Q: The target is TsaE from an Acidobacteriota bacterium, the tRNA threonylcarbamoyladenosine biosynthesis protein, and the binder is a minibinder of 69 residues. How does the starting design sit?
Target sequence: MSDDVFAQLLSSDEWVTHTPEQTFNLGVRIGERLTGGEILLLDGPLGAGKTVFVKGVAAGLGMAEDEVTSPSFTLVNVYTDGLVTLYHLDLYRLNEGAHAAQTVGLDEMLSDETAVIIIEWAGRLKNYPLPEPSVWNVSITGDGDAPRRIILSNAPDAKSEEGCNFPA
Starting binder: MIYRSKSGRVKLIVRDDGVTIDVSDDPEDLRAAMRLLKRFVRENRDASEERRELIRREYRRLRRRLRAQ

Predicted complex (target, then binder):
């Protein structure tokens, strides 16, 4: 049992992490299972470790994770050094609905069926249409010295038997 | 260099003149092959742009095969 570097699995789609390294490594495991075209809606309070998690996902996709930074000011960060394009968005500062999607150019990103898109503060989108079978919800809770609880769930009503596969 | 999946059913051979992937159309094997390509790129940042592009092409081919299942 590799206890110091890996997240503690609580259930099939739920983990606890006690360190930033564990949060990063969970991100790596998830990124290694992504094939391209996934949309991750990343929710969590400031300081929960969202950027650390995204660094892990980028590393799992084969990218240089040390170049991953928060897009809080840039709105959109794009990473092309891996095998697919990774878009990392933060919609916190944007008005809701179609305005948020238009401002970041979301439709153009969605047209690349191989891109991975990670969206922070996706609630700003409201009912903006997304390709639901490709959407995964990632919730990270916890702050300060407390453990982080990370929950991953698929979009509802996926009809495919192979909607989303997660690492075992 | 030779990379193998955990099951041993997928083999990735990277040579100076090309990339060879031995993988069936089994979805699990295709996913493992795609993971091997991601691992290779992550571990070999100094690879030439020509080699990286070959690997990207192989990755897209594998992804297309996987989605056809």
């Amino acid at each position: 049992m590799s206890d110091d570097v890996f997240a503690q699995l609580l259930s099939s789609d739920e983990w606890v992490t006690h360190t930033p390294e564990q949060t990063f490594n969970l991100g790596v495991r998830i990124g290694e299972r992504l094939t391209g075209g996934e949309i991750l809606l990343l929710d969590g309070p400031l300081g929960a470790g969202k950027t650390v998690f995204v660094k892990g996902v980028a590393a799992g996709l084969g990218m240089a994770e040390d170049e991953v930074t928060s897009p809080s000011f840039t709105l959109v960060n794009v990473y092309t050094d891996g095998l697919v394009t990774l878009y990392h968005l933060d919609l916190y500062r944007l008005n809701e609905g179609a305005h948020a999607a238009q401002t970041v150019g979301l439709d153009e990103m969605l047209s690349d069926e191989t891109a991975v898109i990670i969206i922070e503060w996706a609630g700003r989108l409201k009912n903006y249409p997304l390709p639901e079978p490709s959407v995964w919800n990632v919730s990270i809770t916890g702050d300060g010295d407390a453990p982080r609880r990370i929950i991953l769930s698929n979009a509802p009503d996926a009809k495919s038997e192979e909607g989303c596969n997660f690492p075992a | 260099m030779i990379y193998r999946s955990k099951s041993g059913r997928v083999k990735l051979i990277v040579r100076d003149d090309g990339v060879t992937i031995d993988v069936s159309d089994d979805p699990e094997d295709l996913r493992a092959a795609m993971r091997l390509l991601k691992r290779f790129v992550r571990e070999n940042r100094d690879a030439s742009e020509e080699r990286r592009e070959l690997i990207r092409r192989e990755y897209r081919r594998l992804r297309r095969r996987l989605r056809a299942q």

A: Two binder helices joined by a loop lie against the target. Both the poses and the verdicts here come from computed models of the complex, not from experiments, so real binding is unknown. On the binder's first helix, Met34 packs on the target's Thr35, Lys38 hydrogen-bonds to the backbone of Gly31, Glu32 and Leu34, and Val41 packs on Leu83. Arg45, in the loop, reaches the stretch from Gly62 to Ala64 and pairs with Asp81. On the second helix, Ile55, Arg56 and Tyr59 gather around Leu83, while Arg63 hydrogen-bonds to the backbone of Thr35, Gly36 and Glu113. This face of the target mixes acidic side chains, exposed backbone and a few small or greasy patches.

Q: The first candidate pairs R42Y with R67K. What do those arginines do beforehand?

A: Arg42, on the first helix, forms a salt bridge with the target's Glu32, hydrogen-bonds to the backbone of Ala59 and packs on Gly62. Arg67, near the end of the second helix, has no steady contact. The pair is predicted to improve binding, so both changes carry forward. Tyr42 now packs on Ala59, Gly62 and Glu65 and hydrogen-bonds to Glu65, while Lys67 just grazes Thr35. An aromatic ring with a polar tip probably suits this mixed spot, though the two changes are not separated.

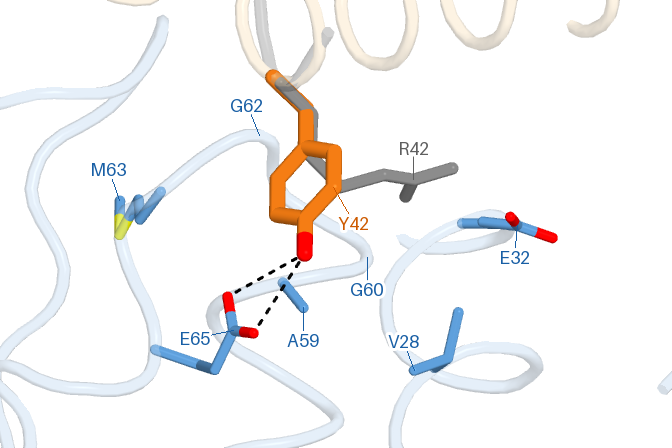
R42Y on the binder, with the old side chain in gray, the new one in orange and target residues including Glu32, Ala59, Gly62 and Glu65 in blue. Dashes in these pictures mark polar contacts in a single prediction; only those that persist from model to model count as bonds in the text.

Q: Next is M34S, on the first helix. What is at stake there?

A: Met34 packs on the target's Thr35. The change brings a large predicted loss, and the best design so far stays as it is. The model no longer settles on a trustworthy pose, so Ser34's contacts can't be read. A small polar side chain probably offers too little greasy surface here.

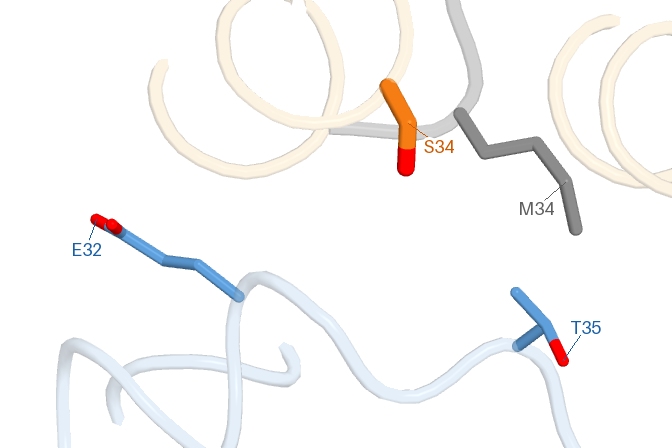
M34S on the binder, beside target residues Glu32 and Thr35.

Q: What about R63E, which reverses a charge on the second helix?

A: In the best design so far, Arg63 hydrogen-bonds to the backbone of Gly36 and Glu113 and packs on Thr114. The candidate ranks far worse and is set aside. Its binding pose is too uncertain to interpret. Glutamate swaps a positive charge for a negative one close to the target's Glu113, which is likely unfavorable.

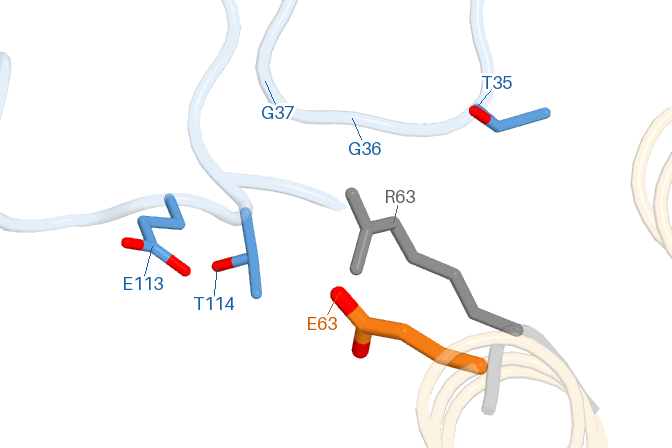
R63E on the binder, near target residues Gly36, Glu113 and Thr114.

Q: And R63V, at the same position but with no charge at all?

A: The same arginine contacts are at risk. This change is predicted to weaken binding, and Arg63 stays. Val63 only brushes Thr35. Valine is short and cannot hydrogen-bond through its side chain, which probably explains why the backbone contacts vanish.

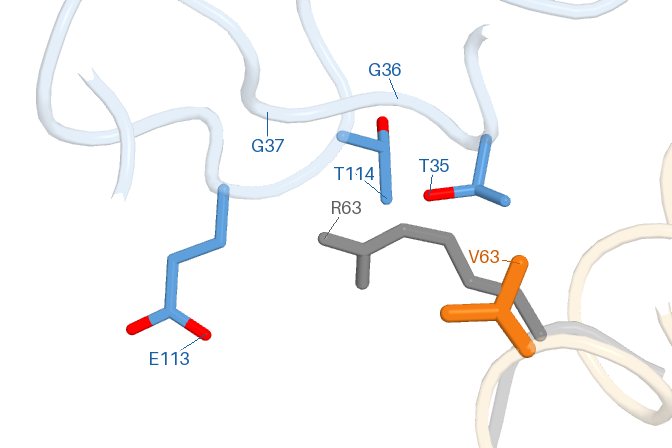
R63V on the binder, near target residues Thr35, Gly36, Glu113 and Thr114.

Q: Now two changes together: Y42H on the first helix and R45V in the loop. What do they replace?

A: Tyr42 packs on Ala59, Gly62 and Glu65 and hydrogen-bonds to Glu65; Arg45 packs on Ala64 and forms a salt bridge with the same Glu65. The pair ranks worse, and neither change is kept. His42 retains most of the tyrosine's contacts, but Val45 has no steady hold on the target. The missing positive charge beside Glu65 may matter, though this candidate cannot divide the blame.

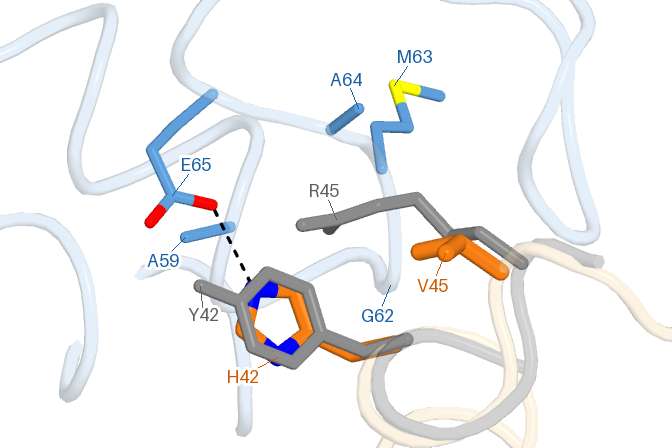
Y42H and R45V on the binder, near target residues Ala59, Gly62, Ala64 and Glu65.

Q: K67I puts a greasy side chain near the end of the second helix. Does it matter?

A: Lys67 has only a glancing contact with Thr35. The change makes next to no predicted difference, so the best design so far keeps its lysine. Ile67 makes no steady contact either. With so little touching the target before or after, a flat result is unsurprising.

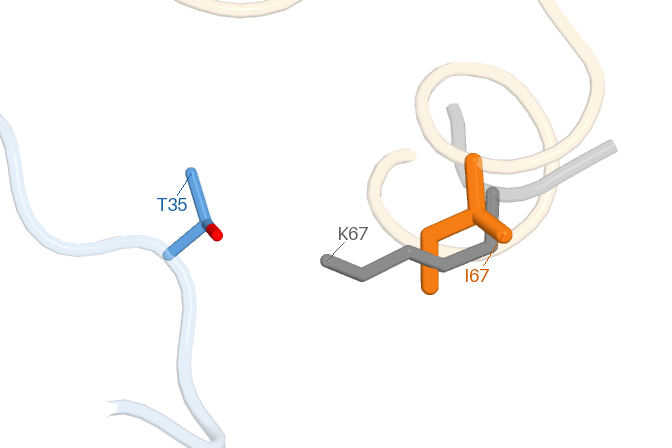
K67I on the binder, near target residue Thr35.

Q: Back to position 34 with M34Q, a side chain closer to methionine in length. How does it fare?

A: Again the contact in play is Met34 packing on Thr35. The candidate is predicted to impair binding severely, and Met34 remains. No dependable pose emerges, so there are no new contacts to describe. Since glutamine is similar in size to methionine, its polarity is the likelier problem, which also fits the serine result.

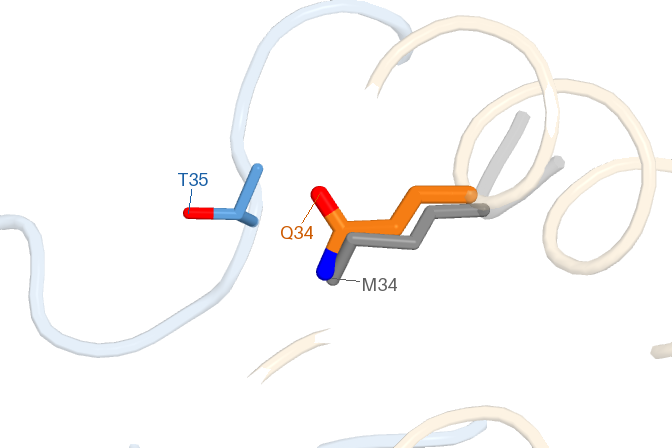
M34Q on the binder, laid onto the earlier design's pose, near target residue Thr35.

Q: V41Y enlarges the residue next to Tyr42. What does Val41 touch, and what does the ring do?

A: Val41 packs on the target's Leu83. The tyrosine ranks worse and is not carried forward, even though it makes more contacts of its own: it packs on Asp81, Gly82 and Leu83 and hydrogen-bonds to the backbone of Asp81. Meanwhile Tyr42 loses its contacts with Ala59 and Glu65. The added bulk probably disturbs that neighbor, costing more than it brings.

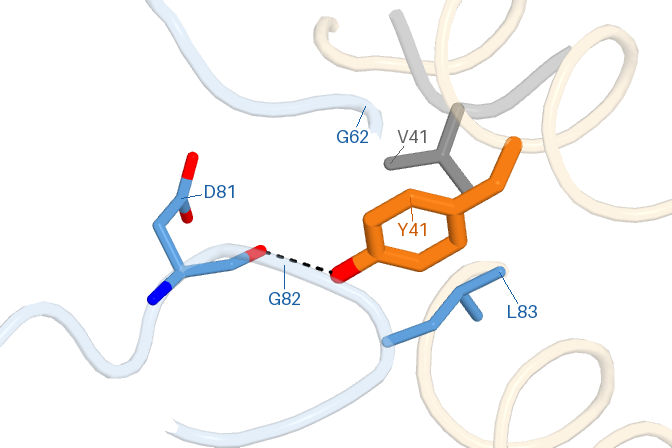
V41Y on the binder, near target residues Gly62, Asp81, Gly82 and Leu83.

Q: R56F trades a charged side chain for an aromatic one in the middle of the second helix. What does Arg56 contribute?

A: It hydrogen-bonds to the backbone of Thr80 and Gly82 and packs on Leu83. Phenylalanine brings a large predicted loss, so Arg56 stays. The model gives no reliable placement for the binder. Phenylalanine could still offer greasy surface to Leu83, but its side chain cannot replace the hydrogen bonds, a likely reason for the drop.

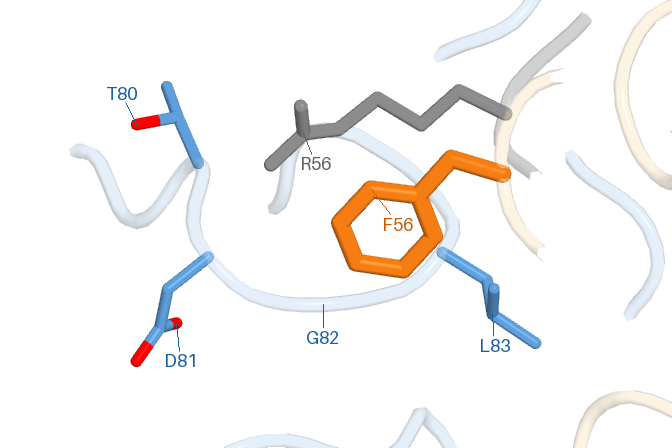
R56F on the binder, near target residues Thr80, Gly82 and Leu83.

Q: The next candidate combines Y42F with Y59R. Which contacts are exposed to risk?

A: Tyr42 has its packing and its hydrogen bond to Glu65. Tyr59, on the second helix, hydrogen-bonds to the backbone of Thr35 and packs on Thr35, Leu83 and Val84. Together the changes are predicted to weaken binding greatly, and both are dropped. The pose is lost to doubt, so the contacts cannot show which change does the damage. One plausible factor is that Arg59 gives up an aromatic ring beside Leu83 and Val84.

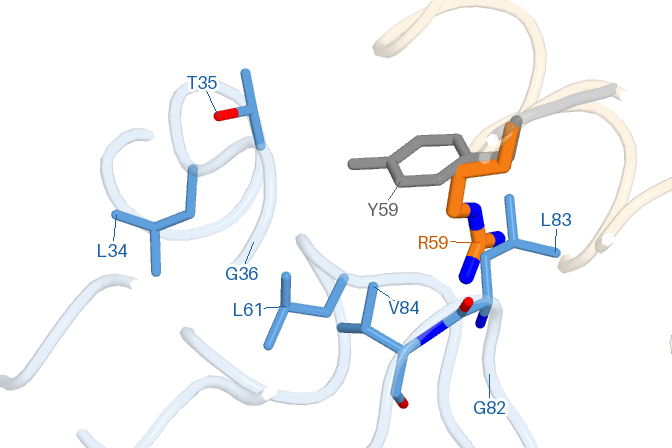
Y59R on the binder, laid onto the earlier design's pose, near target residues Thr35, Leu83 and Val84.

Q: R45V returns, this time with K6I. Does Lys6 touch the target?

A: No, Lys6 sits in a loop without steady contact, while Arg45 packs on Ala64 and pairs with Glu65. The candidate ranks worse, leaving the best design so far unchanged. Neither Ile6 nor Val45 holds the target steadily. The lost contacts are all at position 45, so the missing arginine is the likelier cause, but K6I is not ruled out.

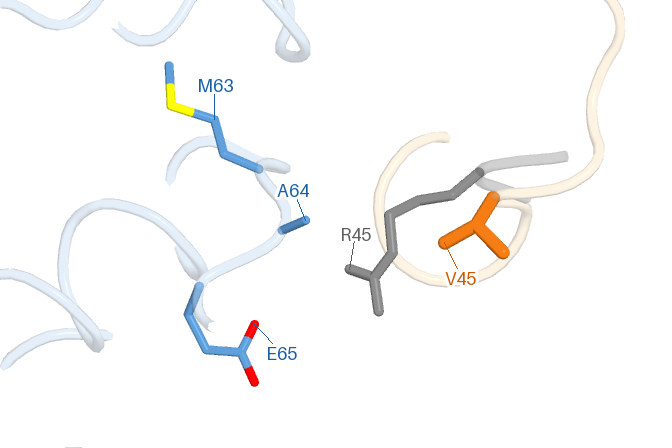
R45V on the binder, near target residues Met63, Ala64 and Glu65.

Q: K67F tests a large aromatic side chain at position 67. What happens there?

A: Lys67 grazes Thr35, nothing more. Phenylalanine is predicted to impair binding, and the lysine stays. Phe67 also just skims Thr35, so the contacts do not explain the result. A bulky greasy ring that finds no real partner may simply be a poor fit at this edge.

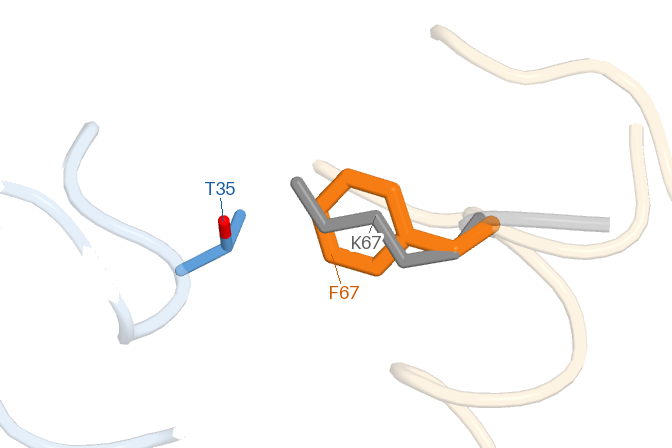
K67F on the binder, near target residue Thr35.

Q: What about R52M, at the start of the second helix?

A: In the best design so far, Arg52 has no steady contact, although it hydrogen-bonds to the backbone of Asp81 in the starting design. The change gives a predicted gain, and Met52 carries forward. It lies lightly against Asp81, Gly82 and Leu83. A flexible, uncharged side chain probably suits the surface around Leu83, though such light contact is thin evidence.

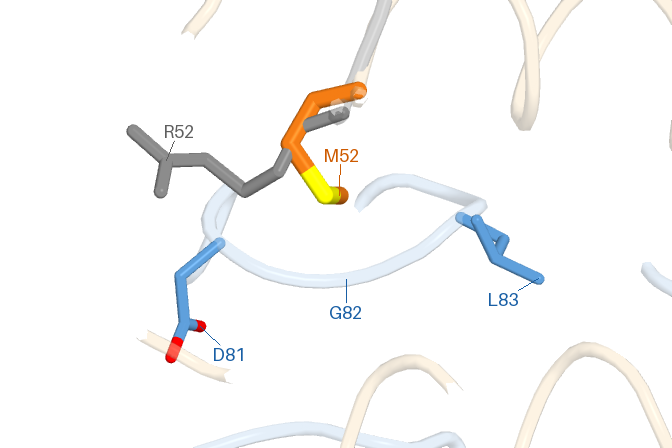
R52M on the binder, near target residues Asp81, Gly82 and Leu83.

Q: With Met52 in place, R45K comes together with Y59H. What do the old residues hold?

A: Arg45 now hydrogen-bonds to the backbone of Gly62 and Met63, packs on Met63 and Ala64, and pairs with Asp81. Tyr59 spans Thr35, Leu83 and Val84. The candidate ranks far worse, and both changes are discarded. Lys45 keeps only a salt bridge, with Glu65, and His59 keeps only Leu83. Preserving the charge at 45 evidently does not preserve the contacts; the smaller ring at 59 probably covers less surface too. Their shares remain unknown.

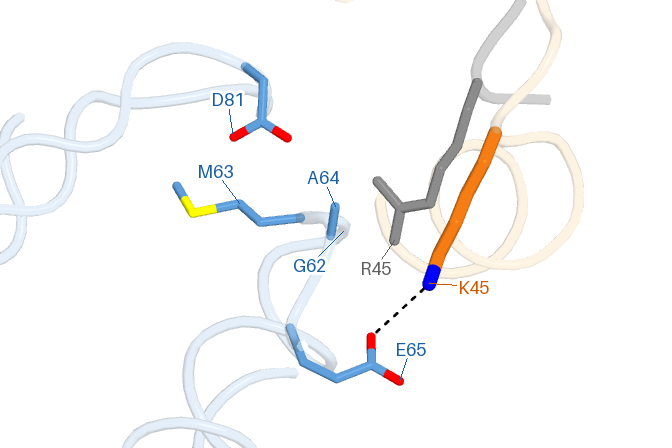
R45K on the binder, near target residues Gly62, Met63, Ala64, Glu65 and Asp81.

Q: Y42R restores the original arginine at 42, alongside M52K. Does the older side chain still work?

A: Tyr42 packs on Ala59, Gly62, Met63 and Glu65 and hydrogen-bonds to Glu65, while Met52 lightly touches Asp81, Gly82 and Leu83. The pair brings a large predicted loss, so Tyr42 and Met52 stay. Arg42 merely skims Ala59, Gly60 and Gly62, and Lys52 has no steady contact. Losing the aromatic ring is a likely part of the cause, but the changes are not tested apart.

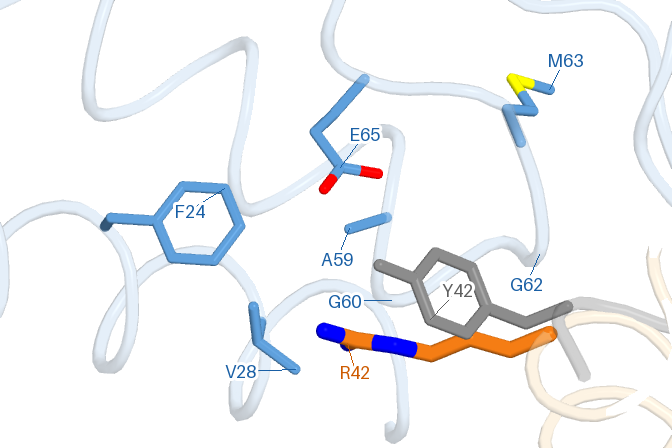
Y42R on the binder, near target residues Ala59, Gly60, Gly62, Met63 and Glu65.

Q: K38N shortens a side chain in the middle of the first helix. What does Lys38 do?

A: It hydrogen-bonds to the backbone of Gly31, Glu32 and Leu34 and packs on Glu32 and Leu61. Asparagine is predicted to weaken binding greatly, and Lys38 is retained. Asn38 packs only on Leu61. Elsewhere, Arg63 gains a hydrogen bond to the backbone of Thr35, but Arg56 loses one to that of Gly82. The shorter, uncharged side chain probably cannot cover what lysine does beside Glu32.

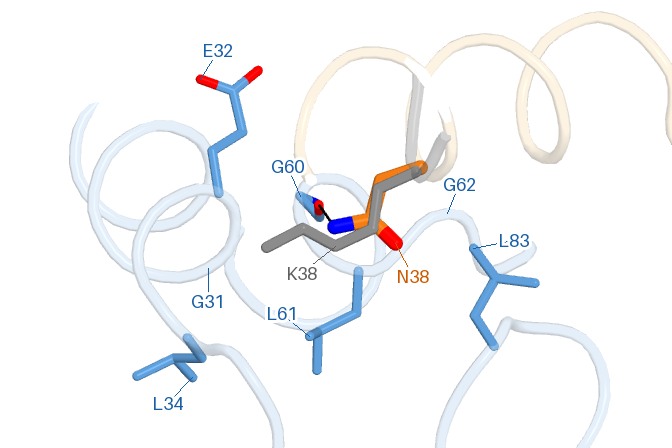
K38N on the binder, near target residues Gly31, Glu32, Leu34 and Leu61.

Q: L66K puts a charge near the end of the second helix. What is Leu66 touching?

A: It packs on the target's Thr35. The candidate ranks far worse, and the leucine stays. Lys66 finds no steady contact, and Arg45 loses its hydrogen bond to the backbone of Met63. A charged side chain is probably a poor substitute for a greasy one in this packed spot.

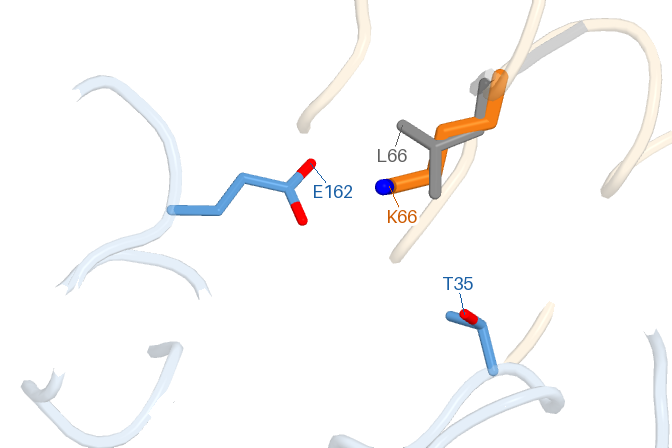
L66K on the binder, near target residues Thr35 and Glu162.

Q: And I55L, a subtle change of shape on the second helix?

A: Ile55 packs on Leu83. Leucine is predicted to strengthen binding, and it joins the best design so far. Leu55 itself touches Leu83 more lightly, but Lys38 now packs on Leu83 and Met52 on Gly82. Leucine's different shape may let those neighbors settle closer, though the contacts leave the gain only partly explained.

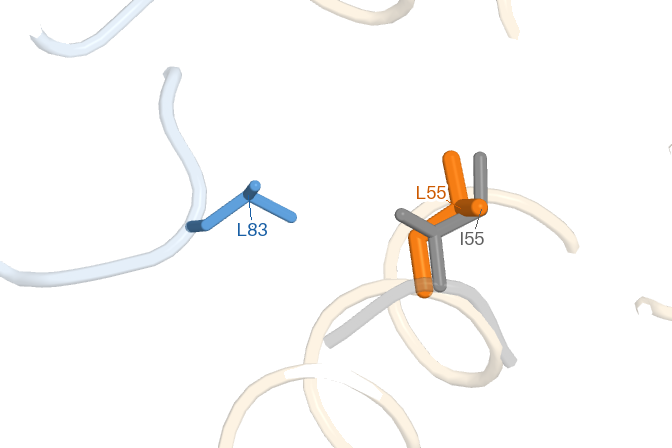
I55L on the binder, near target residue Leu83.

Q: Which design ends up ranked best?

A: The one just described. It differs from the starting design by R42Y, R52M, I55L and R67K, and it is predicted to bind far better, with a confidently modelled interface.
Final binder: MIYRSKSGRVKLIVRDDGVTIDVSDDPEDLRAAMRLLKRFVYENRDASEERMELLRREYRRLRRRLKAQ

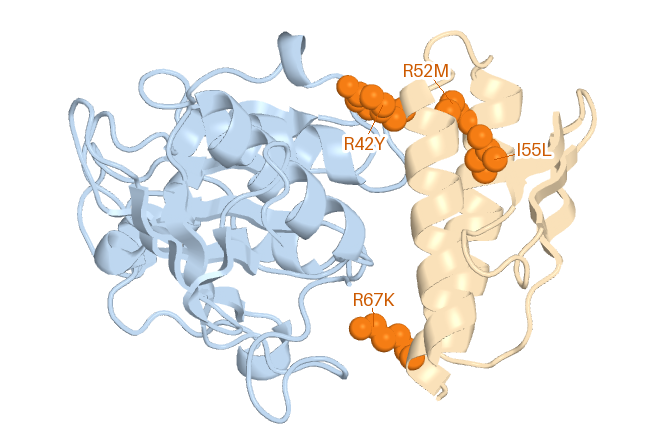
The whole final complex, with the target in pale blue, the binder in pale orange and the side chains that differ from the start as orange spheres.

Q: What, then, does this target want from a binder?

A: The predictions favor greasy side chains at the binder's 34 and 66, both against the target's Thr35; every polar or charged replacement tried there ranks far worse. Around Leu83 they favor the compact Val41 over tyrosine, Leu55 over isoleucine, and Met52 over arginine. Lysine at 52 also fares badly, but only alongside Y42R.

Long, positively charged side chains serve where the target offers backbone to hydrogen-bond: Lys38, Arg56 and Arg63. Asparagine at 38, phenylalanine at 56, and valine or glutamate at 63 all rank worse. Arginine also looks preferable at 45, near Glu65 and Asp81, though each test there includes a second change.

Tyrosine is the best-supported choice at 42, where it meets Ala59, Gly62 and Glu65, and at 59, where it meets Thr35, Leu83 and Val84. The alternatives at both positions are always tested in company, so that advice is less certain. Position 67 matters less: isoleucine is neutral there, but phenylalanine ranks worse. Above all, the predictions advise against giving up backbone hydrogen bonds for greasy surface, putting polar groups against Thr35, or adding bulk that disturbs Tyr42.